User: What surface of this peptidylprolyl isomerase does the minibinder cover?

Target: MLVQGVTVDIFEHGDREHYPKKNDIIVIHYDGFLLDPTQPDSKGSKVDSSHDRNEPFRTPICVGKVIKGWDEGIPQLSKGSKARLTITPDYGYGSRGFPPVIPPNASLIFDVELLDIK

Starting binder: QNPSDYELLDEAELYFLQNLYKSAERILSKGLAKSDSEREKYKRWYEITKQILEDHYKALAKAEGEGEGGGQ

Reply: Its first helix lies across a hydrophobic patch formed by target F57, V66, I67, Y93, F98, V101 and I102, bordered by charged D52, R53, K65 and R96. Its second helix reaches target V47, P100 and V101. All structures and binding outcomes here are predicted, not measured.

User: With the start as the reference, what does R26Q do?

Reply: Binder R26 hydrogen-bonds to the backbone of target D52 and rests against target R53. The variant scores level with the reference. Glutamine only grazes target R53 and E55, but new hydrogen bonds elsewhere may compensate.

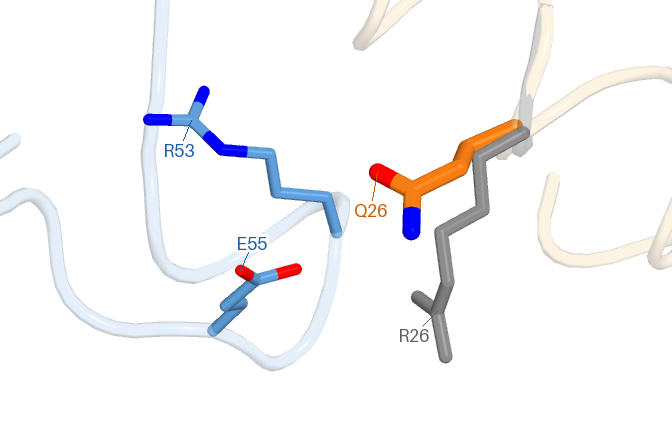
R26Q near target R53 and E55, with the old side chain gray, the new one orange and target residues blue. The close-ups each come from a single predicted structure, whose polar contacts are dashed; a bond that most other predictions lack is treated as absent in the text.

User: And W45Y?

Reply: Binder W45 covers target V47 and V101. The calculation has no preference. Tyrosine keeps only the V101 contact, suggesting the other is dispensable.

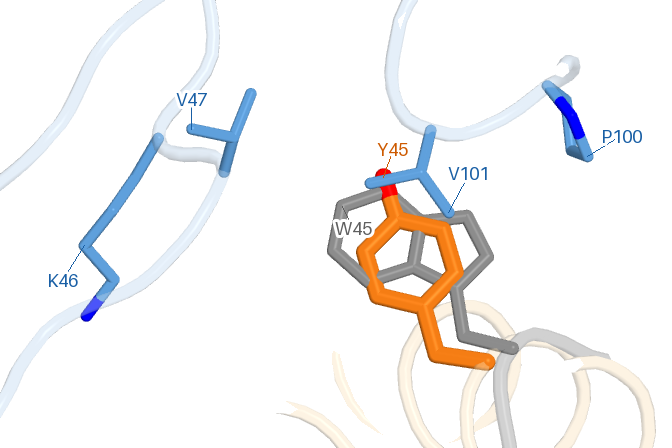
W45Y beside target V47 and V101.

User: What about L20W+S23L+I48M?

Reply: Binder L20 touches target V101, S23 hydrogen-bonds to target R53, and I48 meets target P100. The combination is predicted to destabilize the complex. No reliable pose emerges, so crowding by larger side chains is only a guess.

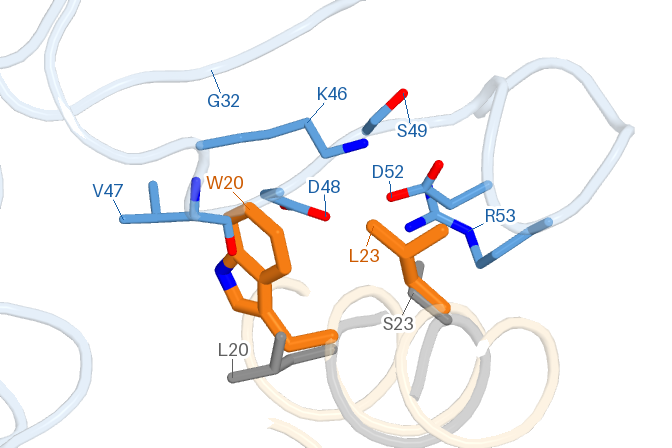
L20W+S23L overlaid on the earlier pose, near target V47, D48 and R53.

User: How does L20W+R26Y+K41A fare?

Reply: Binder L20 and R26 make the contacts already described, while K41 brushes target K46. This variant scores below the reference, and its placement is uncertain. Both triples contain L20W, making tryptophan a suspect, though neither isolates it.

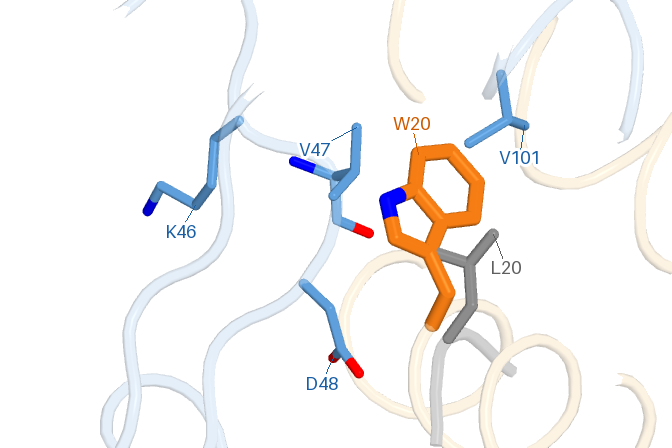
L20W near target K46, V47, D48 and V101.

User: What if S23Q stands alone?

Reply: It replaces the serine bonded to target R53 and is expected to give a weaker binder. The model cannot place it confidently. Position 23 may have room only for a small side chain, which would also fit the variant containing S23L.

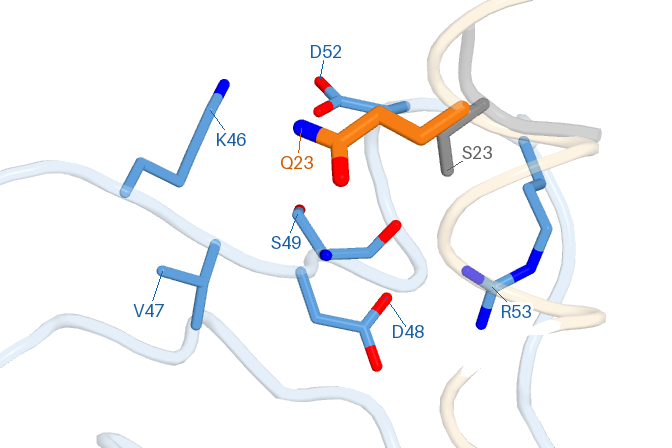
S23Q overlaid on the earlier pose, near target D48, D52 and R53.

User: Does K41R matter?

Reply: Binder K41 hardly reaches target K46. The score is essentially unchanged, and arginine stays equally peripheral.

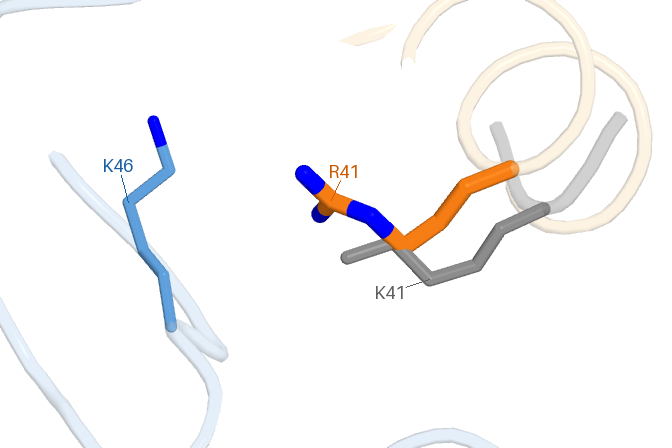
K41R beside target K46.

User: What happens with Y15T?

Reply: Binder Y15 leans on target F57 and K65 and hydrogen-bonds to the latter. The substitution is strongly favored by the calculation, and this variant becomes the reference. Threonine still touches F57 and bonds to the K65 backbone, while binder E11 loses its K65 contact. A shorter side chain may let the helix settle more comfortably.

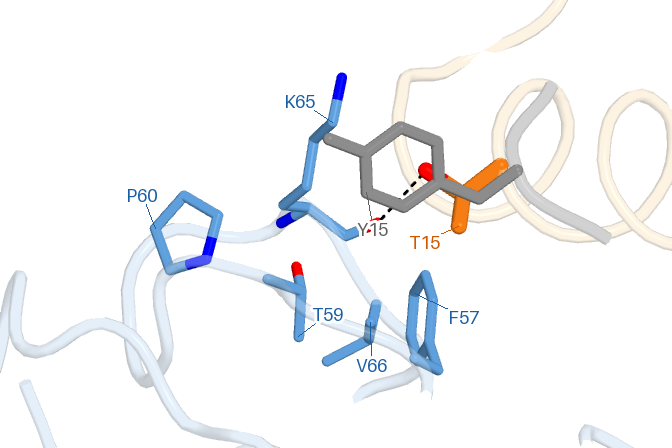
Y15T near target F57, K65 and V66.

User: And Y6D on that background?

Reply: Binder Y6, in a loop, lies against target R96. The result is a tie. Aspartate scarcely reaches R96 and forms no salt bridge, while binder E11 regains target K65, possibly offsetting the loss.

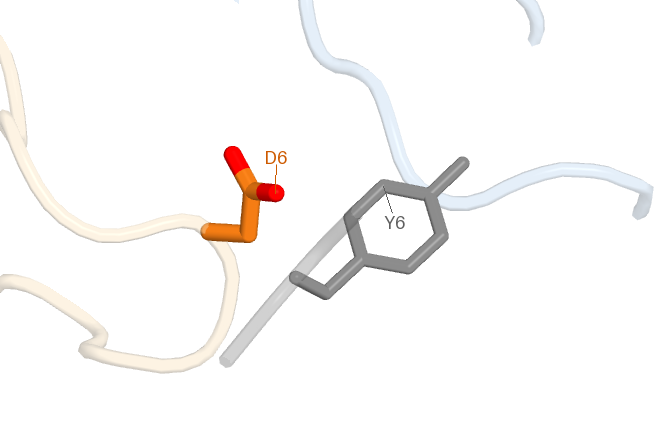
Y6D, with the old binder overlaid on the new pose.

User: What does L17A do?

Reply: Binder L17 sits against target F98. The substitution is predicted to stabilize the complex and is carried forward. Alanine still touches F98; binder E7 gains a salt bridge to target R96, E11 meets target K65, and F16 meets target V101. Binder L9 and W45 lose contact with target F98 and V47, respectively. Trimming leucine plausibly lets the helix adjust its seating.

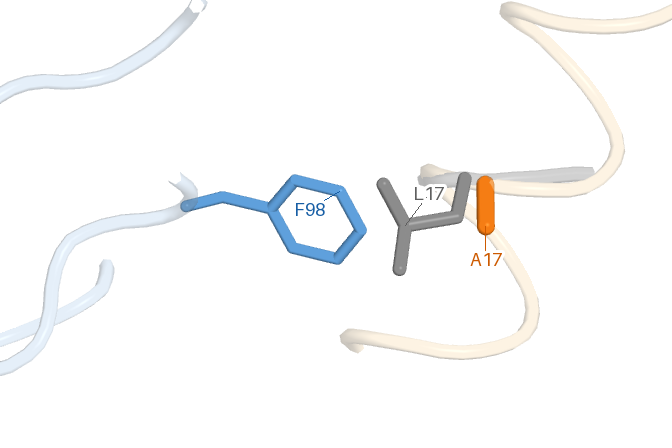
L17A beside target F98.

User: How about D5Q+W45I+G70V?

Reply: Binder D5 and G70 are loop residues without lasting contacts, and W45 now touches target V101. The variant scores about the same as the reference. Isoleucine preserves that contact, so several hydrophobic shapes seem acceptable. Binder N19 also bonds to target Y30 and L20 reaches target D48, without net benefit.

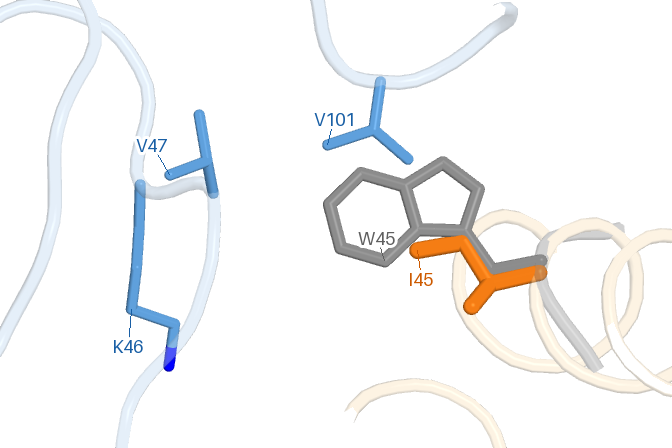
W45I near target K46, V47 and V101.

User: And F16Y+N19H+R26Q?

Reply: Binder F16 nestles among target D48, Y93, F98, V101 and I102. Binder N19 contacts target R53 and F57, and R26 spans target D52 to N54. This variant is far inferior by the score. Tyrosine bonds to the backbone of target V47 but loses V101, histidine keeps only F57, and glutamine loses the D52 bond. Binder K22 also loses its salt bridge to target E55. Since R26Q was neutral earlier, the other substitutions are likelier causes, but they cannot be separated.

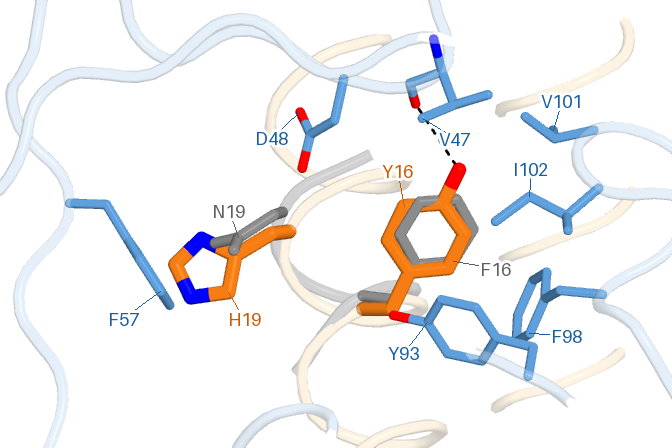
F16Y+N19H among target V47, D48, F57, Y93 and F98.

User: What about R26G?

Reply: Binder R26 bonds to the backbone of target D52 and lies along R53 and N54. The variant is expected to be a much weaker binder. Glycine makes no lasting contact, and the bridge from binder E7 to target R96 disappears. Glutamine was tolerated earlier, so the cost may come from removing the side chain entirely and loosening the helix.

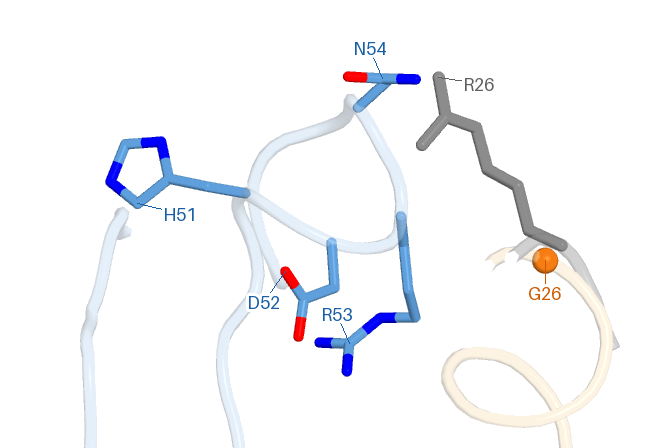
R26G near target D52, R53 and N54.

User: How does E7Y compare?

Reply: Binder E7 forms that salt bridge with target R96. The calculation rates both designs alike. Tyrosine finds no steady partner, suggesting this loop's bridge contributes little.

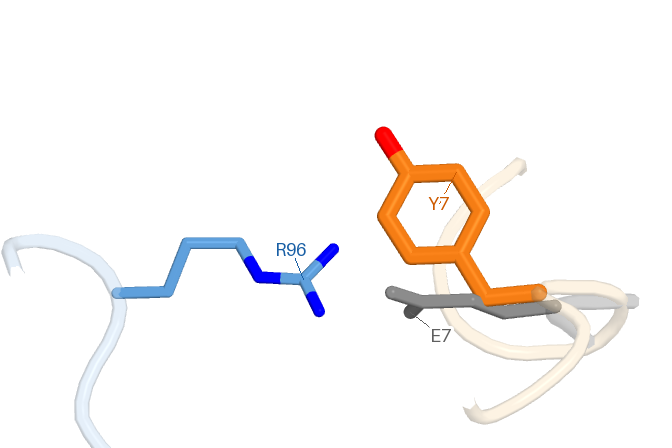
E7Y near target R96.

User: And R44V?

Reply: Binder R44 just skims target P100. Predicted stability holds steady. Valine skims it too, as befits a position at the rim.

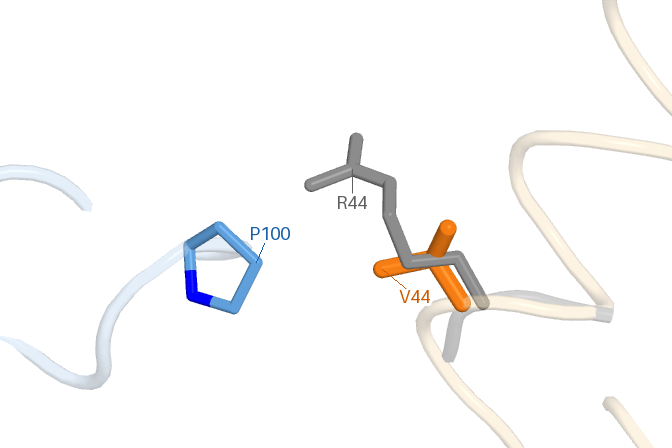
R44V beside target P100.

User: What does E7T+E11D+A12D do?

Reply: Binder E7 and E11 pair with target R96 and K65, respectively, while A12 rests on target V66 and I67. The variant is neither favored nor disfavored. Both salt bridges vanish, but binder D12 keeps alanine's contacts and adds a backbone hydrogen bond to target G64, perhaps balancing the losses.

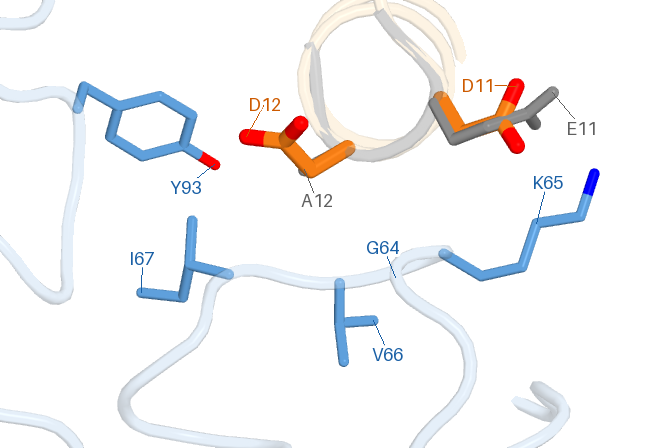
E11D+A12D near target G64, K65, V66 and I67.

User: And A12P+L20V+K22R?

Reply: Binder A12 touches target V66 and I67, L20 touches target V101, and K22 lies against target R53 while pairing with E55. The variant scores above the reference and replaces it. Proline adds contact with target G64, valine only grazes target V47 and V101, and arginine keeps the E55 bridge despite the like charge of R53 nearby. Binder N19 bonds to target Y30 and W45 regains target V47, while binder Y42 loses its bond to target D52. Proline may brace the early part of the helix and fill space, but no substitution is isolated.

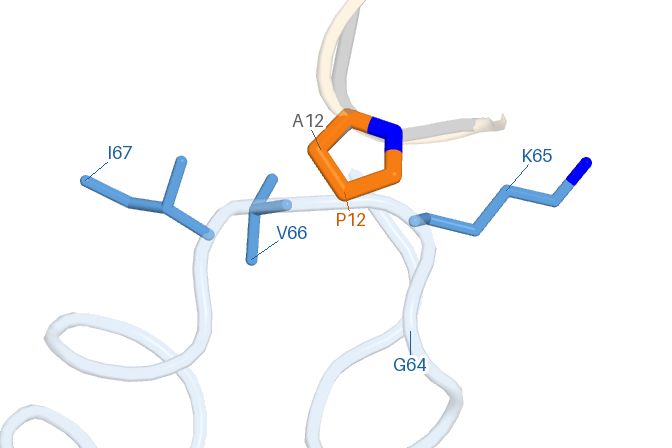
A12P beside target G64, K65, V66 and I67.

User: Which design comes out best overall?

Reply: The one carrying A12P+Y15T+L17A+L20V+K22R, which scores far above the start and has a confidently predicted interface.

Its sequence: QNPSDYELLDEPELTFAQNVYRSAERILSKGLAKSDSEREKYKRWYEITKQILEDHYKALAKAEGEGEGGGQ

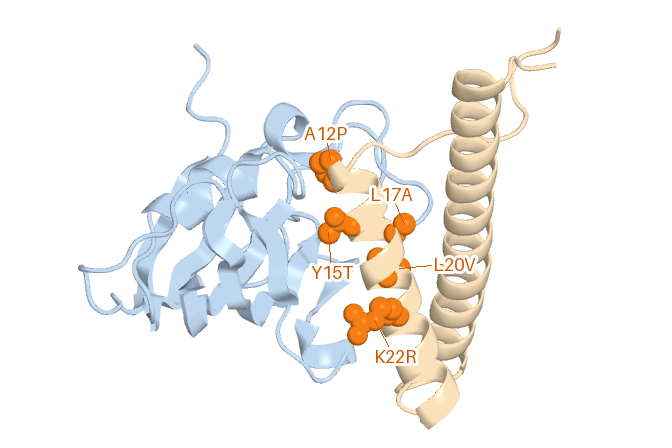
The final complex, with the target pale blue, the binder pale orange and side chains that differ from the start as orange spheres.

User: What does this target want from a binder?

Reply: The predictions favor a helix that sets binder F16 into the patch around target Y93, F98, V101 and I102, flanked by small side chains: threonine at 15 against target F57 and the K65 backbone, and alanine at 17 against target F98. Proline at 12 and valine at 20 are favored together with arginine at 22.

Around that core, binder E11, E13 and R22 pair with target K65, R96 and E55, although a variant lacking the first bridge scores no lower. Binder N19, S23 and R26 hydrogen-bond around target D52 and R53. On the second helix, position 45 accepts tryptophan, tyrosine or isoleucine against target V101.

The predictions argue against glycine at 26 and glutamine at 23 and, on evidence from combinations only, against tryptophan at 20, leucine at 23 and F16Y with N19H.